User: The target is a bacterial YgiT-type zinc finger.

Target sequence: MKCLICQQGETKQGKVTVPLEREGVILIFKNVPAEVCENCGEYYLSEQTTDLLLEQAENAIAHGTQLEVRQFAA

Starting nanobody, numbered sequentially: QVQLQESGGGLVQAGGSLRLSCTTSGFTEGFQSLSWFRQAPGEEREFVGRIEVIIGPTRYADSVKGRFTISRDNAKNTFYLQMNSLKTEDTAVYYCAARYLAERGPYWGQGTQVTVSS

Predicted complex (target, then binder):
């Protein structure tokens, strides 16, 4: 798709590393499916992927995690 | 509500330097990156650079690489664009934009004018 941010590039399917900070906890999700702009590098997650990341973050915080690097599992 | 405000624009001679500021407020969780863009009259918006909020490389457009530097003040919600060796083609309105993980945004500032005279 055409990049919504720079309006100059096309997005392509790819995998990205998504860092997330919540309540002082840092989570880094590797190999997250995304559309990635070839021009500016902006990435776009589907609603389903975003919901999964946020749910996993909530679970990690509830279990007392302070820092975690994990592979994304759809 | 998320708010961004640019400042520090002005008139500067070619070869000179200028530092822009982007002050952010109202941010919630999911803040991923802060980007700088510019737009000259009659031109499309051009990517200048991006700094990652948590971890990741800082990226620059080829046209500004080696001349512009993005930085962040850890004690403040403020990001900077240091512009050195300015050229007349750098004349534009400069915007900062904040990117969230969720579908919110991107959020844009109102812009600050930079004019480089020869």

All structures and binding outcomes here are computational predictions, presumably reasonable guesses but not measured results.

The first trial makes I54W, R99L and L101Y in the binder. I54 touches target P19, L20 and E21, R99 bonds with target E42 and Y43, and L101 grazes a hydrophobic patch. Is the interaction likely to be reinforced?

Reply: No, it is predicted to be undermined, so the starting design remains the incumbent. W54 trades target L20 for I26, and Y101 hydrogen-bonds to target P19. L99 loses the salt bridge and backbone hydrogen bond, though no single substitution can be blamed.

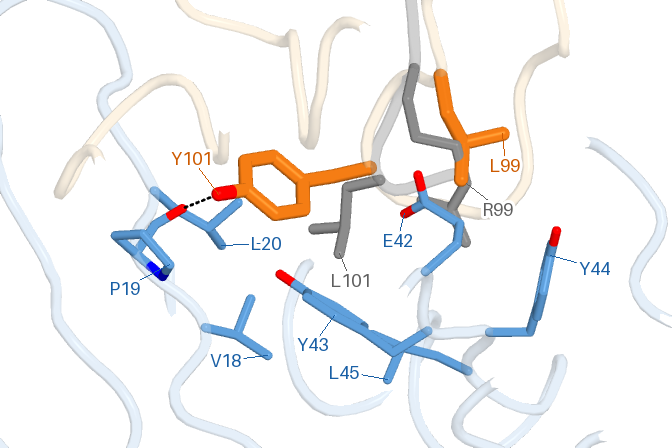
L101Y and R99L near target P19, E42 and Y43, with old side chains gray, new ones orange and target residues blue. The close-ups each come from a single predicted structure, whose polar contacts are dashed; the text counts only contacts that most of the models share.

User: G30 brushes target L20 and E21, and A102 brushes target T50. Does the G30L, A102G variant still hold on as well?

Reply: Yes, and even better in the prediction, making it the incumbent. L30 rests against target L54, and the G102 backbone hydrogen-bonds to target T50. Added hydrophobic contact and a closer approach to that helix may both help.

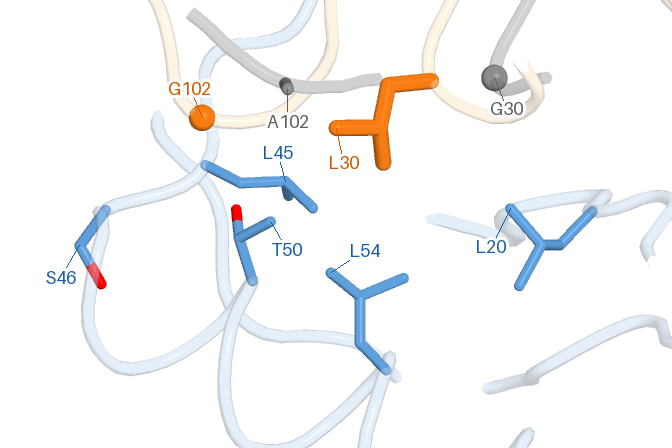
G30L and A102G near target T50 and L54.

User: L30I and G102L change those partners of target L54 and T50. If built, would this variant beat the incumbent?

Reply: Probably not; it is predicted to fall far short. I30 contacts target E21 instead, while L102 reaches target L54 but loses the T50 bond. Bulk at binder position 102 may crowd the helix.

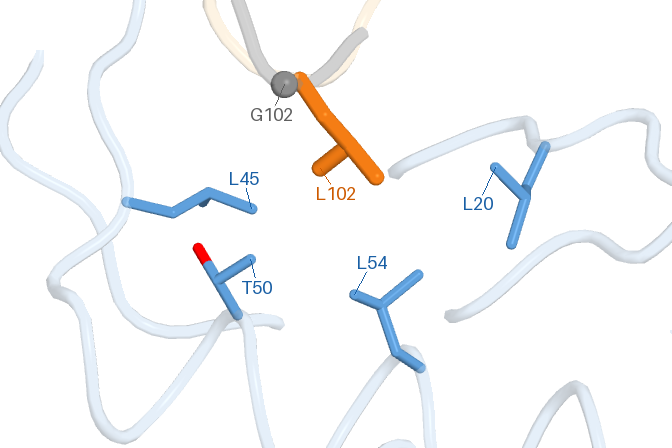
G102L near target T50 and L54, with the old binder overlaid on the new pose.

User: Q32 lies against target Y43 and bonds to its backbone, while G102 bonds to target T50. Are Q32F and G102Q together expected to enhance or reduce affinity?

Reply: They are expected to reduce it sharply. F32 finds no stable contact, and Q102 only grazes target L54. Losing the hydrogen bonds is a plausible cause.

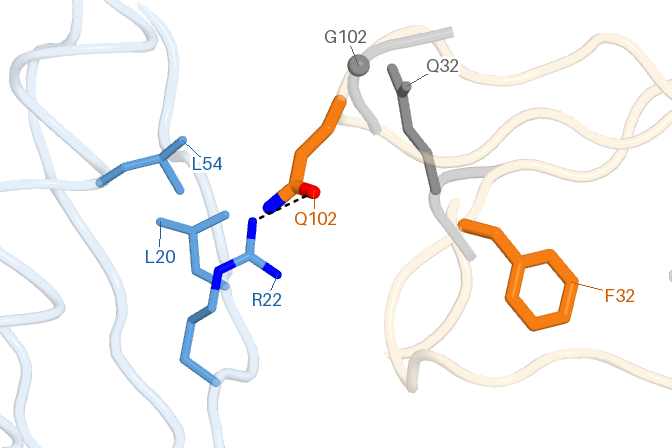
G102Q and Q32F near target L20, R22 and L54, with the old binder overlaid on the new pose.

User: E29 forms a salt bridge with target R22, L30 touches target L54, and Q32 bonds to target Y43. How does E29W, L30F, Q32W stack up against the incumbent?

Reply: Far behind on predicted binding. W29 spreads over target L20 through R22, A57 and I61, F30 meets target E21, and W32 leans on target Y43. Aromatic packing apparently cannot replace the lost salt bridge and glutamine hydrogen bond.

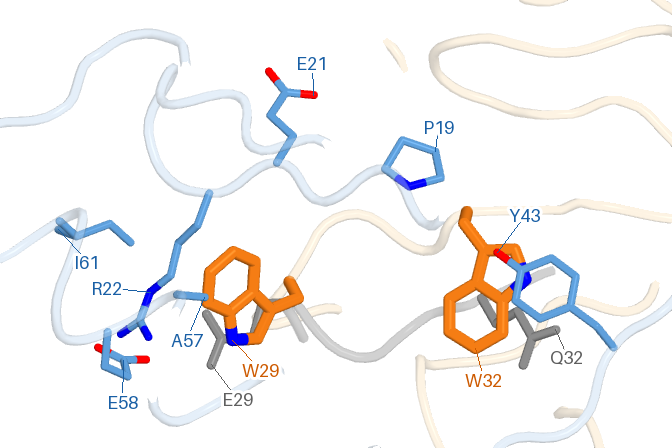
E29W and Q32W near target R22, Y43 and A57.

User: I55 touches target P19, R99 bonds with target E42 and Y43, and G105 skims target L4. Are I55T, R99K and G105P likely to reinforce the interaction?

Reply: No, the prediction has it undermined. T55 keeps target P19, K99 keeps the target Y43 bond without the salt bridge, and P105 makes no lasting contact. Proline may constrain the CDR3 loop unfavorably.

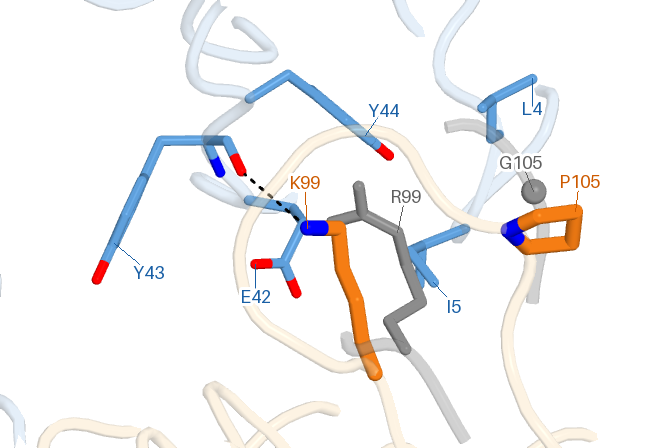
R99K and G105P near target L4, E42 and Y43.

User: With I55T, R99K and G105E at those same contacts, does the binder hold on as well as the incumbent?

Reply: Yes, and far better as modelled, so it becomes the incumbent. T55 keeps target P19, K99 lies against target E42 and Y44, and E105 merely skims target L4. Only position 105 differs from the previous trial, so glutamate is favored over proline, though its own contacts do not explain the gain.

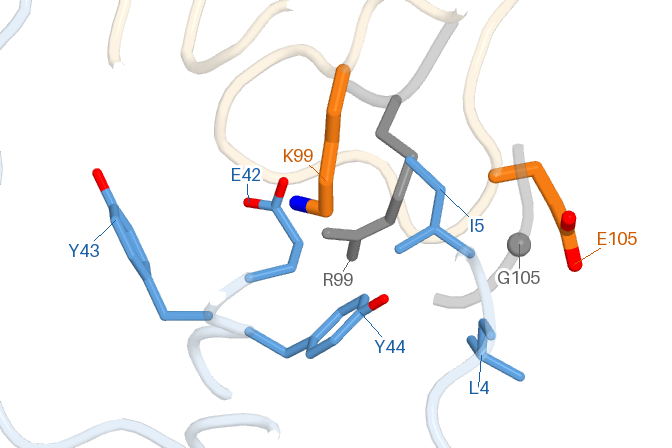
R99K and G105E near target L4, E42 and Y44.

User: S33 hydrogen-bonds to target E42, S35 grazes target I5 and E42, and R104 touches target L4. Would S33A, S35Y, R104L, if built, beat the incumbent?

Reply: Probably not; its computed binding falls far short. A33 loses its bond, Y35 presses against target I5 and C40 and bonds to E42, and L104 touches target L4 and Y44. Small serines may fit better around that glutamate.

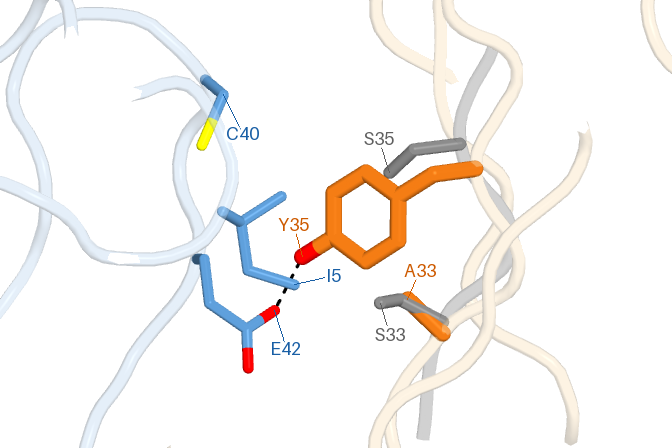
S35Y and S33A near target I5, C40 and E42.

User: L30 contacts target L20, E21 and L54, S35 has only glancing contacts, and R59 bonds to the target backbone at E38 and N39. Should L30I, S35W and R59Y enhance or reduce affinity?

Reply: A large reduction is expected. I30 retains only target E21, W35 meets target I5 and E42, and Y59 has no steady partner. Lost leucine packing, lost arginine bonds and crowding could all contribute.

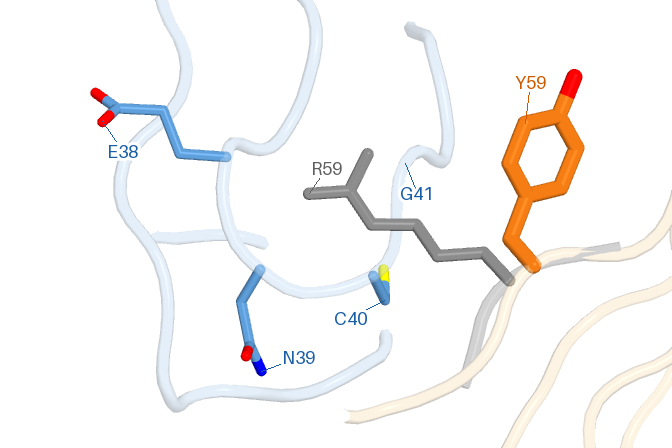
R59Y near target E38, N39, C40 and G41.

User: R59 holds that same loop, K99 touches target E42 and Y44, and R104 touches target L4. How does R59E, K99R, R104M compare with the incumbent?

Reply: Roughly level in predicted binding, so the incumbent stays. E59 loses the backbone bonds, R99 regains bonds with target E42 and Y43, and M104 covers target M1, L4 and Y44. Gains and losses may cancel.

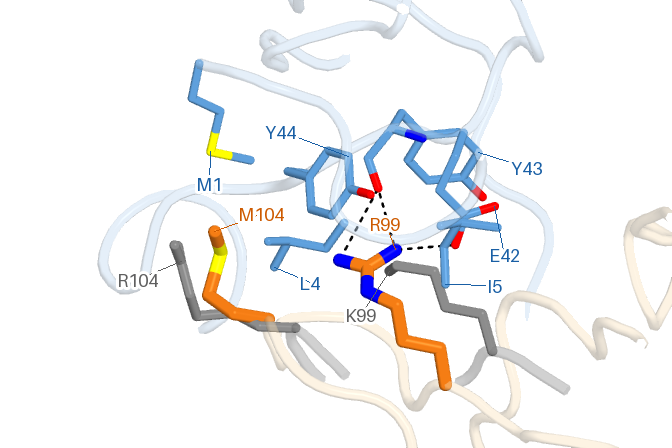
K99R and R104M near target M1, L4, E42 and Y44.

User: V53 has no consistent contact, L101 touches target V18, L20 and L45, and R104 touches target L4. Are V53A, L101I and R104L likely to reinforce the interaction?

Reply: Yes, reinforcement is predicted, and all three carry forward. A53 brushes target P19, I101 keeps target V18 and L20, and L104 keeps target L4. Binder I54 also gains target I26, suggesting a better fit along the hydrophobic strands.

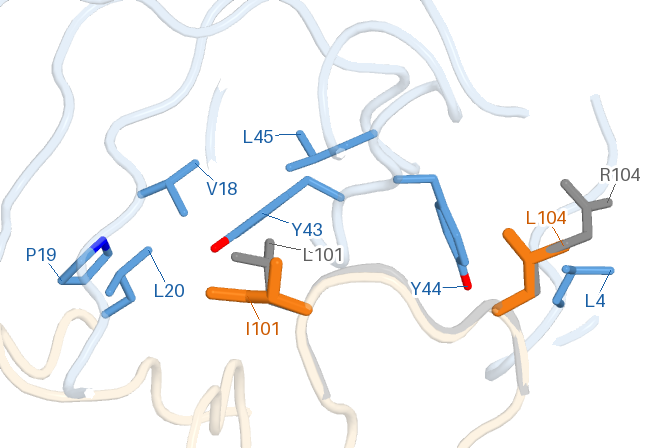
L101I and R104L near target L4, V18 and L20.

User: Q32 now hydrogen-bonds to target E42 and Y43, and I101 sits on target V18 and L20. Does the Q32I, I101L variant hold on as well?

Reply: No, it is modelled to hold on much less well. I32 touches target Y43 without those bonds, and L101 contacts target L20 and L45. Isoleucine's inability to stand in for glutamine's amide probably matters.

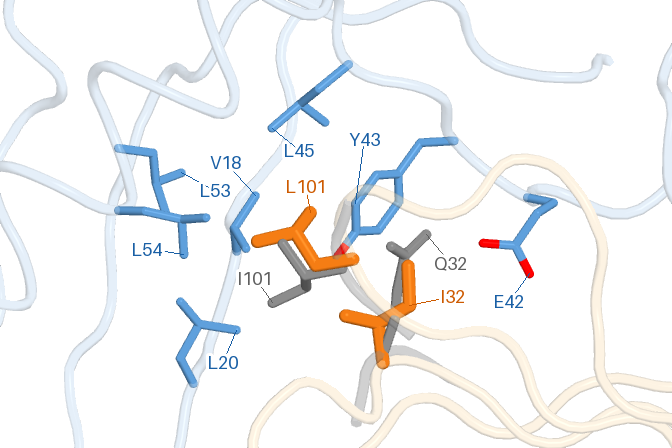
I101L and Q32I near target L20, E42, Y43 and L45.

User: F31 grazes target P19, S35 target I5 and E42, and E52 target Y43. Assuming F31Y, S35R, E52D were built, would it beat the incumbent?

Reply: Probably not; it is predicted to fall far short. Its placement on the target is too uncertain for contacts to explain why, although every enlargement of S35 so far accompanies a large setback.

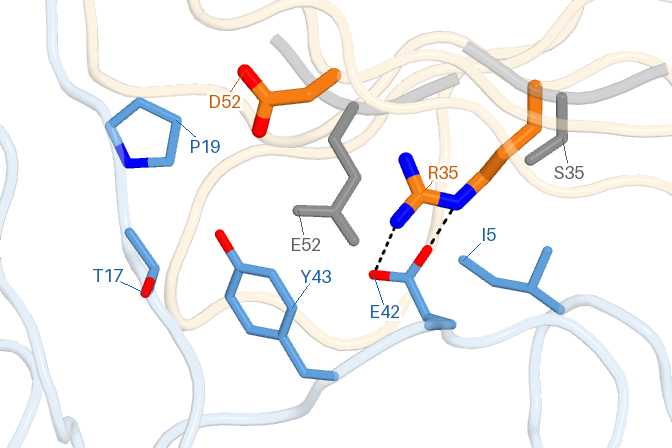
S35R and E52D near target I5, E42 and Y43.

User: E29 bonds with target R22 and E23, T55 touches target P19, and G102 now just skims target T50. Are E29W, T55W and G102L expected to enhance or reduce affinity?

Reply: They are expected to reduce it greatly. W29 contacts target L20, R22, L54 and A57, W55 moves to target I28, and L102 meets target T50 and L54. The salt bridge disappears and nearby hydrophobic contacts thin out, suggesting that the bulk disturbs the fit.

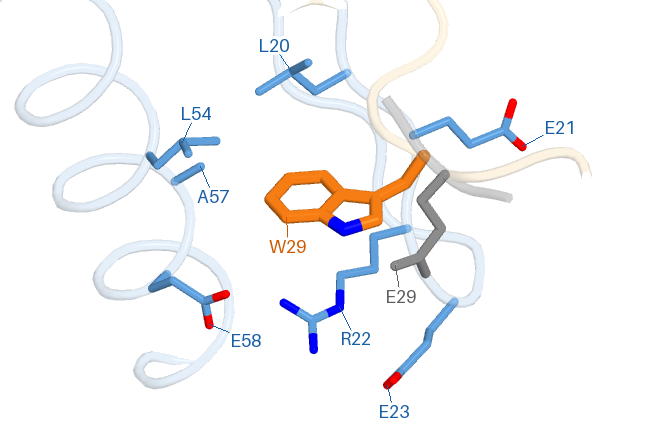
E29W near target L20, R22, L54 and A57.

User: F31 brushes target P19, T55 rests on it, and G102 skims target T50. How does F31Y, T55I, G102H stack up?

Reply: Behind the incumbent on computed binding. Y31 makes no stable contact, I55 adds target I28, and H102 still only skims target T50. Binder R45 loses its bond to target Q8, but the contacts offer no clear cause.

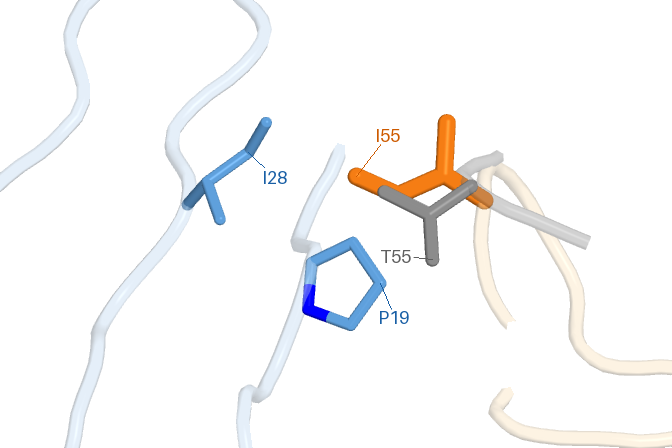
T55I near target P19 and I28.

User: S33 bonds to target E42, R59 bonds to target E38 and N39, and L104 touches target L4. Are S33I, R59P and L104M likely to reinforce the interaction?

Reply: No, it is predicted to be badly undermined. I33 touches target Y43, P59 loses hold of the loop, and M104 adds target M1 and Y44. Hydrogen bonds lost from binder positions 33 and 59, and from neighboring Q32, probably outweigh those gained elsewhere.

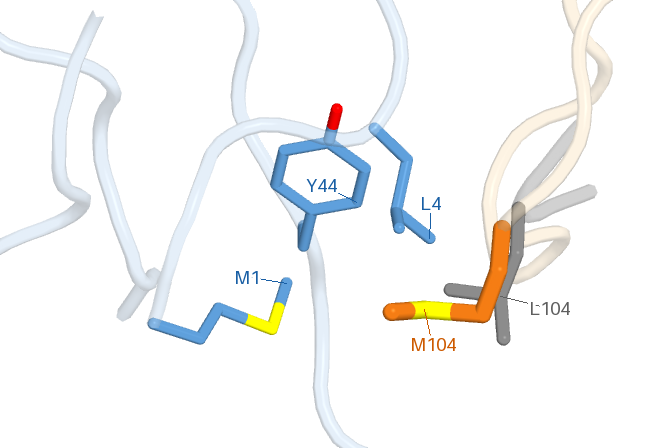
L104M near target M1, L4 and Y44.

User: Which design is best overall, and what does this target want?

Reply: The best carries G30L, V53A, I55T, R99K, L101I, A102G, R104L and G105E, and is predicted to bind far better than the start, in a confidently modelled complex.

Its sequence: QVQLQESGGGLVQAGGSLRLSCTTSGFTELFQSLSWFRQAPGEEREFVGRIEAITGPTRYADSVKGRFTISRDNAKNTFYLQMNSLKTEDTAVYYCAAKYIGELEPYWGQGTQVTVSS

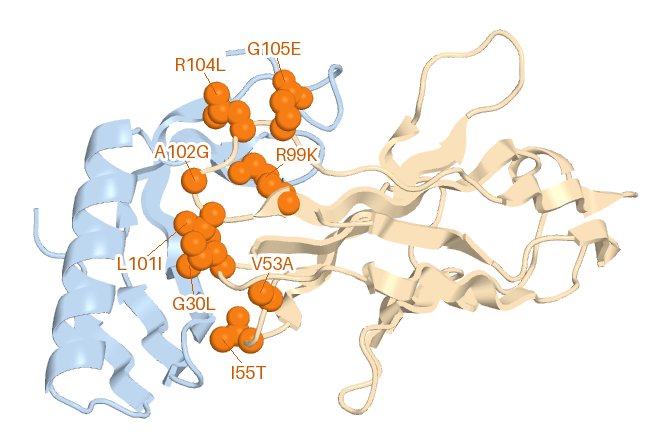
The final complex, with the target pale blue, the binder pale orange and side chains that differ from the start as orange spheres.

Because the substitutions come in groups, individual preferences are inferences. The predictions favor polar anchors on the binder: acidic E29 against target R22, hydrogen-bonding Q32 and S33 plus basic R50 around target E42, and lysine or arginine at position 99. Binder R59 suits the target backbone at E38 and N39, though one variant with glutamate there draws level.

They also favor moderately sized aliphatic side chains: L30 on target L20 and L54, I54 on target P19 and I26, I101 on target V18 and L20, and L104 on target L4. The binder's framework aromatics F37, F47 and W108 cover target I5, C6 and C40.

On the binder, the predictions favor keeping S35 and G102 small and choosing glutamate over proline at 105. They argue against trading polar anchors for hydrophobic bulk, even when the larger residue touches more of the target.